The target is an iron (metal) dependent repressor of the DtxR family, from Bacteroidota.

Target sequence: MEEKNELTTAEKTYLLKMYRVLATDSKRISTSQMAKLLEVKAPSATDMLKRLAARGLVSYSKYYGCEMTEEGIRIASVISRQLTLTRKFLIQKLDMNEEDSQRIAEKIITLNEPVLFKKIKRALILYKR

Starting minibinder sequence: QESSYTLYRFRFRYRGRAYRLNVFRSNSDPSSVSAYHAYNDDDDFDDDDFAYWEDREIEAVARALLRLV

Backbone model:
Amino acid sequence: MEEKNELTTAEKTYLLKMYRVLATDSKRISTSQMAKLLEVKAPSATDMLKRLAARGLVSYSKYYGCEMTEEGIRIASVISRQLTLTRKFLIQKLDMNEEDSQRIAEKIITLNEPVLFKKIKRALILYKR
Amino acid sequence: QESSYTLYRFRFRYRGRAYRLNVFRSNSDPSSVSAYHAYNDDDDFDDDDFAYWEDREIEAVARALLRLV
């Protein structure tokens, strides 16, 4: 089914949070660290990581913890860029404060609507300032 | 522990602005490079500008930076 091929809101959230941690100091995260980061119970984190692993977006190792695959990193980077552009659009074009723009942008990027993000980027480029 | 990539964290200046770039290089194919900006939580960096860049421009900068390591 077409819906099975698209990332869910939860899957996007997990990938983005893993990407933020990998952008700091650590390449691998234990399952317990991931559960704490996502504020979920460990079985829920494990179930999601197994789903992401089945998609080829993370690799799971009981000895080394989890890390993103190259494809997982690629997808997370797209989501991260969409978050940045959406936040800037809400601030610059809709005069939204930083706190609201961050919270709302995080919800908007869970949409599987590529045309929205294409239009957001175009609006920022054409009317920058 | 064998990671599939090596992570490099660069700080550099470009056109008078300060940037951070995270570069991921495949360990099995070192010519395979991905580069991505950090989140902009720090007023000292202009990392948000990368959201406007084309992917090939970011990759070109990443490859240039890797030659310095």

All structures and binding effects here are predicted by computation, not measured in a laboratory.

## Round 1

What's the predicted binding outcome of F24→V with Y39→P in the binder? An improvement, so this design becomes the incumbent. On the second strand, V24 keeps phenylalanine's contact with target I73 and adds E70. Loop residue P39 gives up target L83, keeps R20 and gains Y19 and A23. Compact side chains may fit these helical surfaces better, though neither mutation is tested alone.

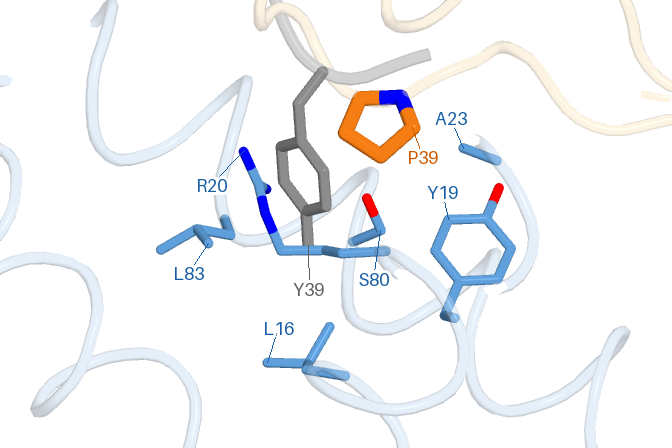
Y39→P near target Y19, R20, A23 and L83, with the old side chain gray, the new one orange and target residues blue. These views use one predicted model apiece and draw its polar contacts as dashes; the description keeps to bonds found in a majority of the models.

## Round 2

In what direction, if any, would L7→W with S26→R move predicted binding? Downward. R26 forms a salt bridge with target E70, but W7, on the first strand, trades target L22 and K27 for S26 and I73. The binder shifts and its Q1 and Y5 lose hydrogen bonds, perhaps to accommodate the added bulk.

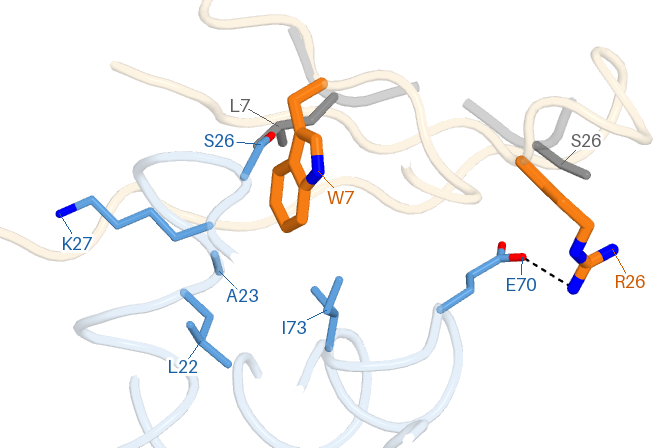
L7→W and S26→R with target L22, S26, K27, E70 and I73.

## Round 3

Should L68→R be considered a gain-of-binding variant? No, it is predicted to be neutral, and the incumbent stays. Neither side chain at this second-helix position keeps in contact with the target, which probably explains the indifference.

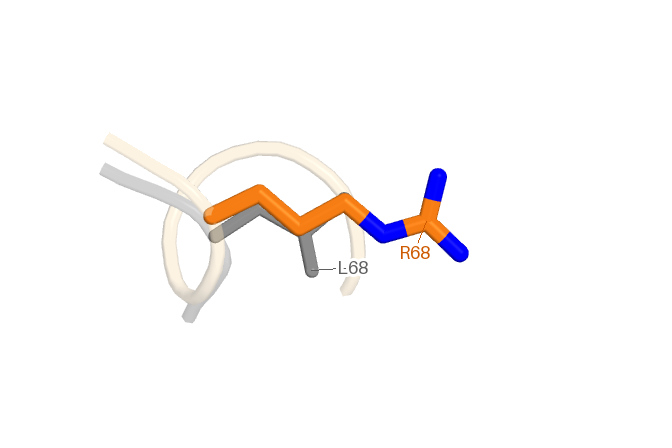
L68→R, with no target residue near enough to draw.

## Round 4

Is T6→D with N22→L likely to hurt the interaction? No, the pair is predicted to help, and both carry forward. The binder's N22 only grazes target A23, whereas leucine settles against target Y19, L22 and A23, a nonpolar patch that plausibly suits it. D6 just brushes target K27. Elsewhere, binder D49 gains a salt bridge to target K128 as D48 loses one to R87.

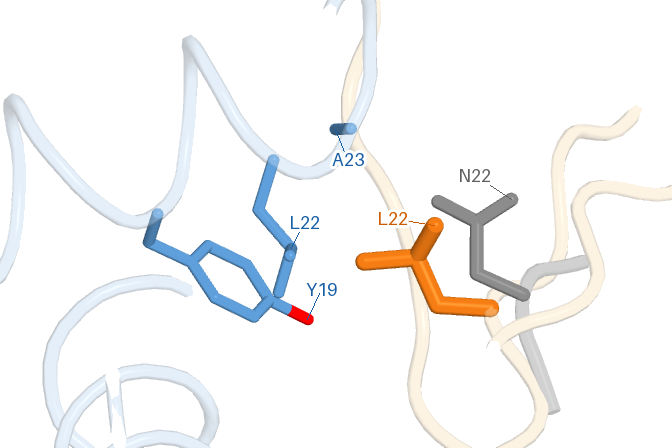
N22→L beside target Y19, L22 and A23.

## Round 5

What outcome is predicted for S3→T, R9→Q and R20→E together? A large reduction in binding. T3 loses serine's hydrogen bonds to target K27 and E67. Binder R9 bonds to the backbone of target L22 and D25, while the shorter glutamine bonds only to that of A23. E20 loses a faint touch on target T24. The disrupted hydrogen bonds seem the likeliest cause.

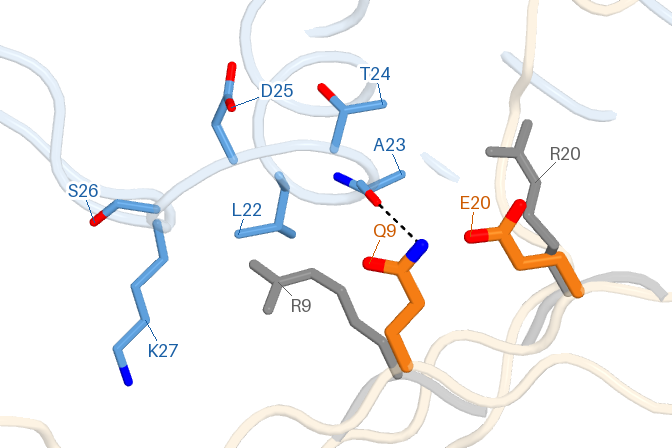
R9→Q and R20→E near target L22, A23, T24 and D25.

## Round 6

Which way would A18→R, H37→P and I58→L move predicted binding? Upward, giving a new incumbent. P37 keeps the backbone hydrogen bond to target Y19 but drops histidine's contact with T84. Binder D48 regains target T84 and R87, while D49 loses K128. With R18 off the interface and L58 only skimming target R81, the contacts offer no clear explanation.

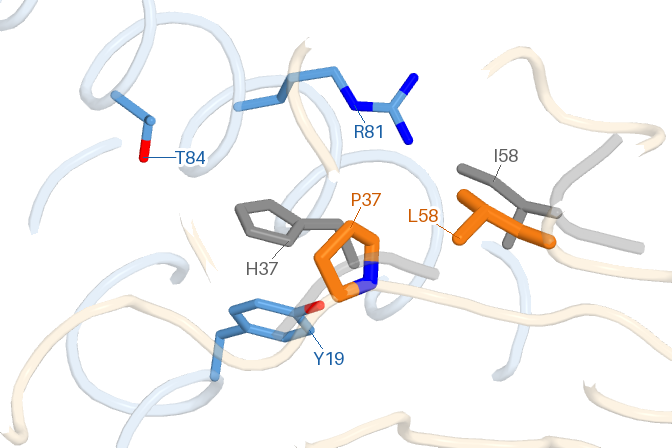
H37→P and I58→L with target Y19, R81 and T84.

## Round 7

Does combining D6→N, Y36→K and D55→L give a gain-of-binding variant? No, it is predicted to lose binding. Leucine cannot keep D55's salt bridge to target R81. On the third strand, K36 retains target I73 and S77 but loses R74, whose positive charge may disfavor lysine. N6 still only brushes target K27.

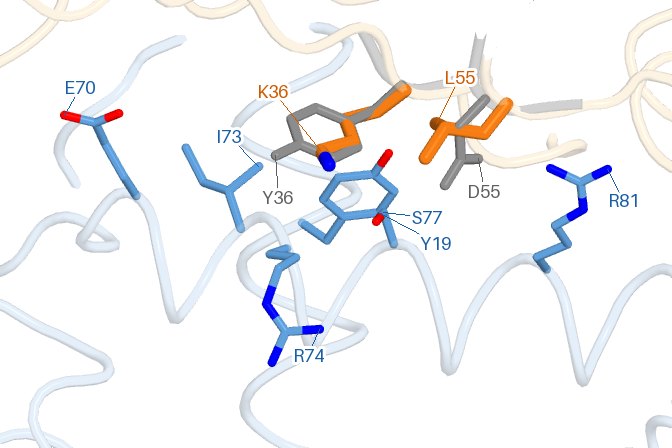
Y36→K and D55→L with target I73, R74, S77 and R81.

## Round 8

Could you tell me whether V24→L with S26→R is likely to hurt? Yes, predicted binding falls. L24 meets the same target residues as valine, E70 and I73, and R26 replaces serine's hydrogen bond to E70 with a salt bridge. The contacts alone don't explain the drop, though this spot may prefer small side chains.

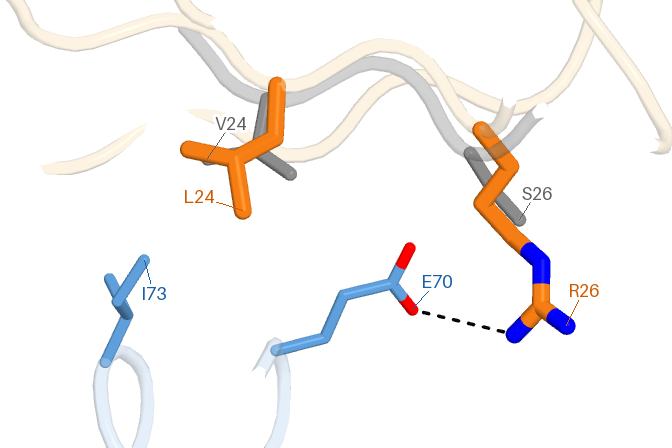
V24→L and S26→R beside target E70 and I73.

## Round 9

What's the predicted binding outcome of L7→Y, D41→M and F50→I? A steep reduction. Y7 adds target I73 to leucine's contacts, but binder S3 and Y5 lose hydrogen bonds to target E67 and the M68 backbone. As with tryptophan, a ring here may unsettle its neighbors. M41 leans on target R20, and I50, like phenylalanine, scarcely reaches R81.

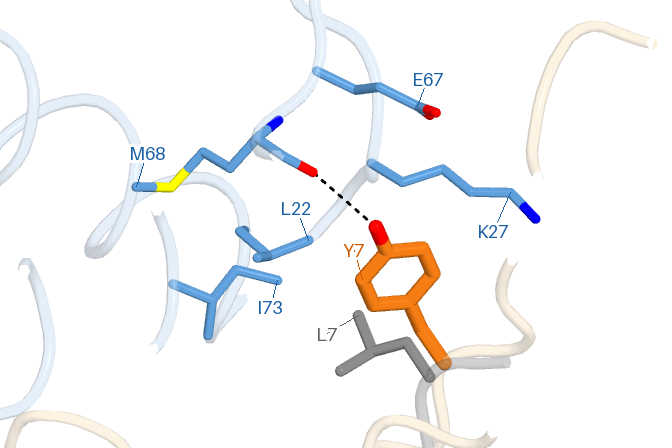
L7→Y among target L22, K27, E67, M68 and I73.

## Round 10

Where would Q1→M, D6→E and Y36→L take predicted binding? Downward. M1 loses glutamine's packing against target Y64 and its backbone hydrogen bond to R28. L36 retains only target S77, suggesting that tyrosine's broad ring is better at spanning I73 and R74 too. E6 stays at the fringe of target K27.

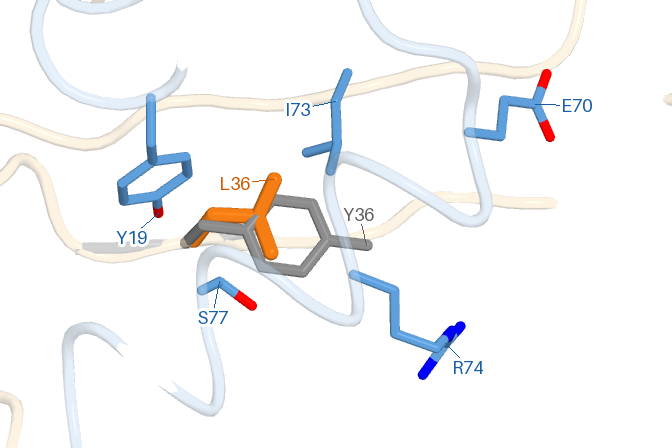
Y36→L near target I73, R74 and S77.

## Round 11

Should D43→G count as a gain-of-binding variant? Yes, it is predicted to gain binding and becomes the incumbent. D43 has no lasting target contact, and glycine merely grazes target R20. Nearby, however, binder D41 now rests on target T24, and F45 on R81 and T84. Glycine's backbone freedom probably lets this loop settle closer.

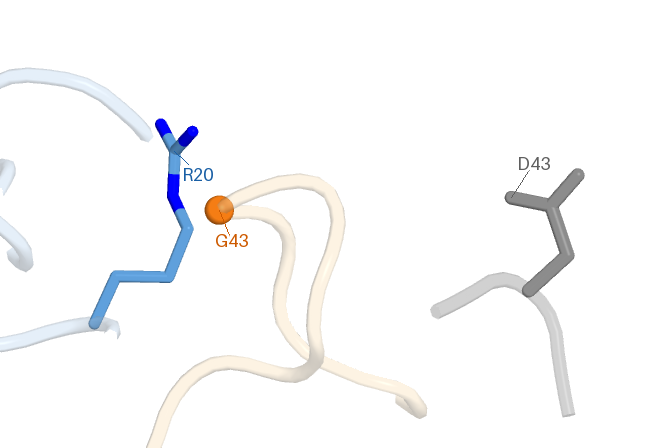
D43→G near target R20, with the old binder laid onto the new pose.

## Round 12

Is F50→L likely to harm the interaction? Yes, it is predicted to. Either side chain on this first helix only skims target R81, but binder F45 loses its packing there, even as Y52 gains a backbone hydrogen bond to target K121. F50 may help indirectly by supporting the preceding loop.

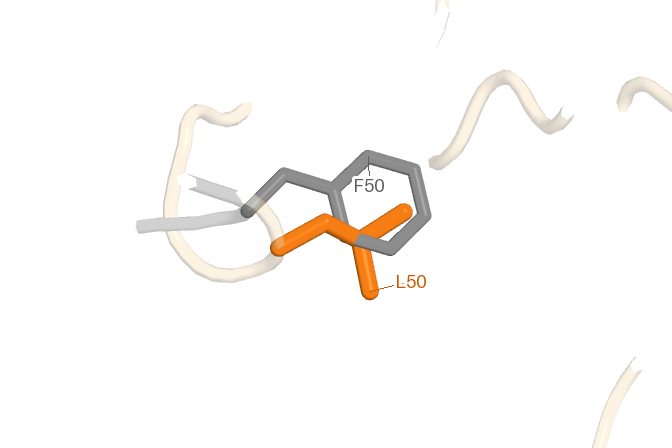
F50→L, with no target residue close enough to show.

## Round 13

What binding outcome is expected from V24→Y, N40→D and E54→D? A large reduction. The shorter D54 loses glutamate's salt bridge to target K121, and D40 loses light contact with R20 and T24. Y24 still meets target E70 and I73, but binder Y5 leaves T69 and E70, possibly crowded by the new ring.

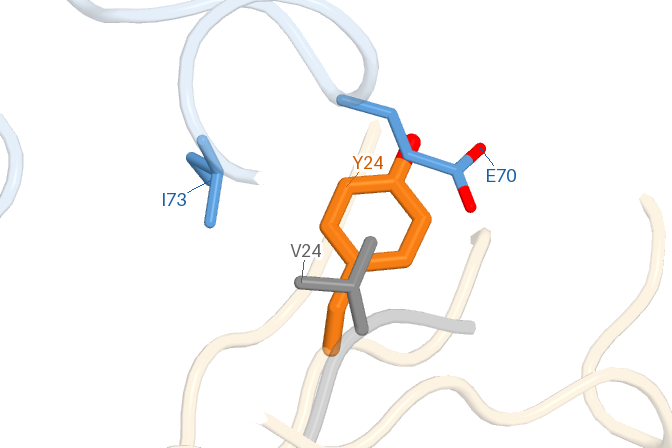
V24→Y against target E70 and I73.

## Round 14

In what direction would S3→K with N40→L move predicted binding? Downward. K3 forfeits serine's hydrogen bonds to target K27 and E67, perhaps being too long for that spot. L40 rests on target T24, but the loop contacts that binder D41 and F45 gained in round 11 disappear.

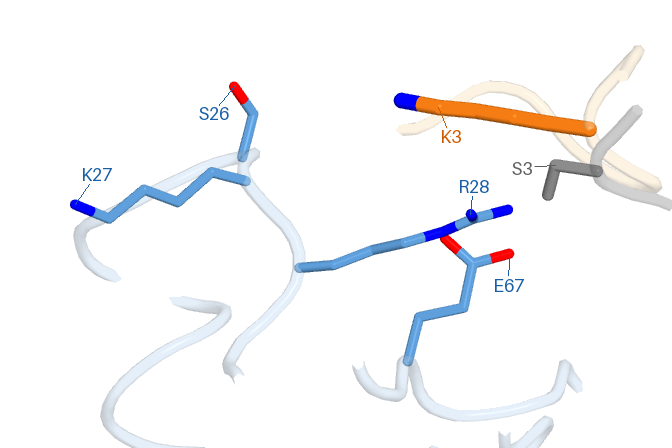
S3→K near target K27, R28 and E67.

## Round 15

Is S4→G with L7→I a gain-of-binding variant? No, the prediction is a loss. I7 keeps target L22 and adds K27, while G4 drops a slight contact with E67. Binder S3 also loses its hydrogen bond to target E67. Extra flexibility at position 4 or altered shape at 7 could be responsible.

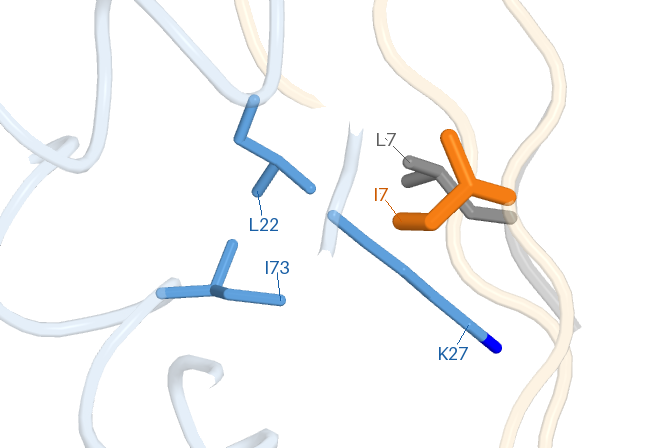
L7→I with target L22, K27 and I73.

## Round 16

Would you expect L22→N with D41→P to hurt? Yes, predicted binding falls sharply. Restoring the binder's asparagine removes leucine's packing on target Y19 and A23, consistent with that patch preferring a nonpolar partner. P41 loses aspartate's hydrogen bond to target T24, and binder F45 comes away from R81 and T84.

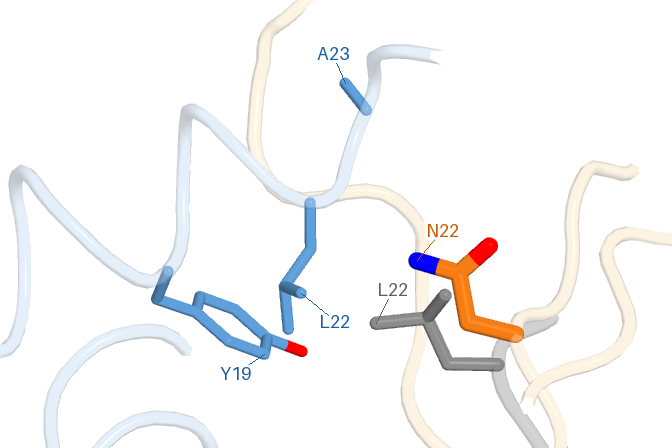
L22→N near target Y19, L22 and A23.

## Round 17

What's the predicted result of S26→D with D48→N? A reduction in binding. D26 puts a negative charge beside target E70, where repulsion is likely. Neutral N48 loses the salt bridge to target R87 and the packing on T84 and K88. Binder D44 and D46 pair with R87 instead, apparently without making up the difference.

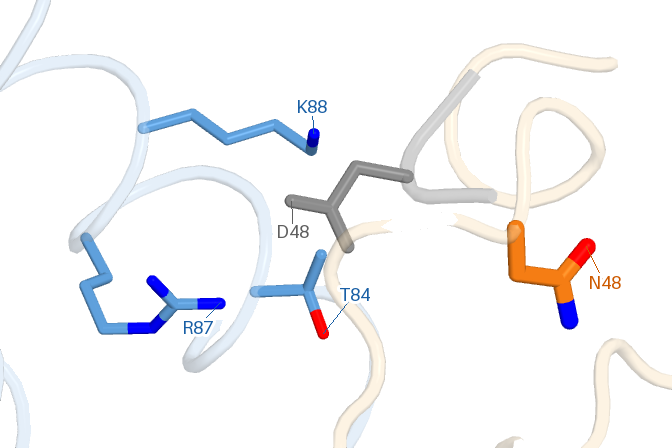
D48→N near target T84, R87 and K88.

## Round 18

Which way, if any, would S4→A, N40→M and Y52→Q shift predicted binding? Downward. Y52 covers target L85, K88, L124 and I125, a largely nonpolar surface suited to a ring, while glutamine keeps only L85. M40 reaches target T84, but binder D41 and F45 lose packing. A4's faint contacts match serine's.

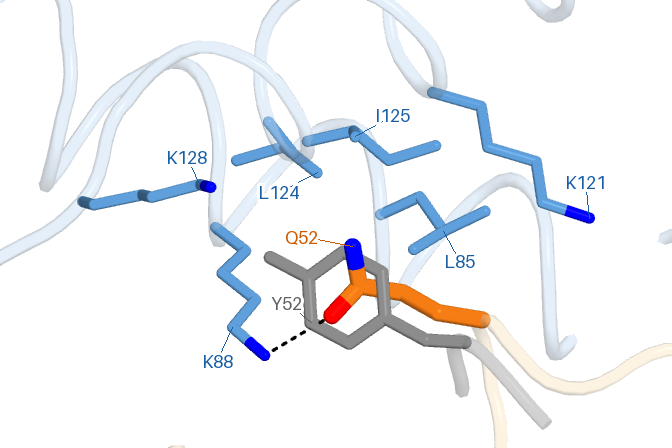
Y52→Q with target L85, K88, L124 and I125.

## Round 19

Should Y5→H with D41→S be considered a gain-of-binding variant? No, it is predicted to lose binding heavily. H5 keeps most of tyrosine's contacts but loses the packing on target K27 and the hydrogen bond to the M68 backbone, plausibly for lack of the far-reaching hydroxyl. S41 only grazes target T24, where aspartate makes a hydrogen bond.

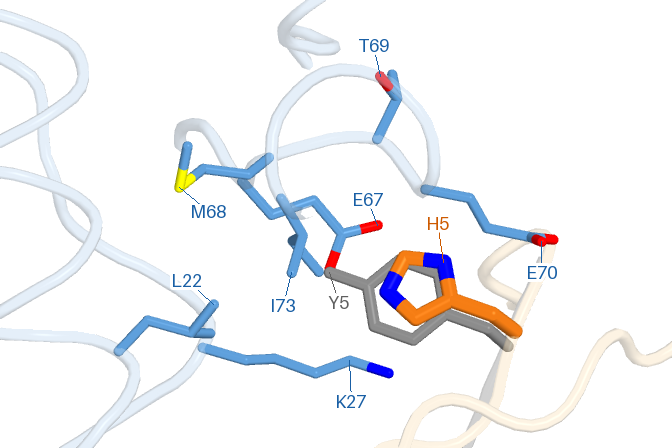
Y5→H among target K27, M68, T69, E70 and I73.

## What this target wants

The best design is the incumbent from round 11, carrying T6→D, A18→R, N22→L, F24→V, H37→P, Y39→P, D43→G and I58→L. It is predicted to bind far better than the start, with a confidently modelled interface.

Final sequence: QESSYDLYRFRFRYRGRRYRLLVVRSNSDPSSVSAYPAPNDDGDFDDDDFAYWEDRELEAVARALLRLV

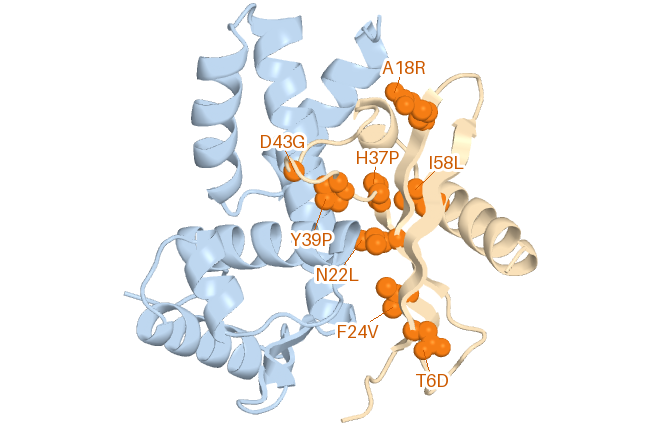
The final complex, with the target pale blue, the binder pale orange and side chains that differ from the start as orange spheres.

Most mutations come in groups, so individual preferences are largely inferences. On the binder's strands, the predictions favor nonpolar L7, L22 and V24, with P39 just beyond, against the target's Y19, L22, A23 and I73. They favor tyrosines at binder positions 5 and 36 around target I73, and at 52 over L85, L124 and I125.

Hydrogen bonds from binder Q1, S3, Y5, R9 and D41 appear worth keeping. So do acidic D48, D49, E54 and D55, which face target R87, K128, K121 and R81 respectively. The isolated mutations favor a flexible G43 and an aromatic F50, both apparently helping binder F45 lie against the target.

The predictions disfavor rings at binder positions 7 and 24, either charge at 26, replacing the loop's N40 or D41, and shortening or neutralizing the acids at 48, 54 and 55.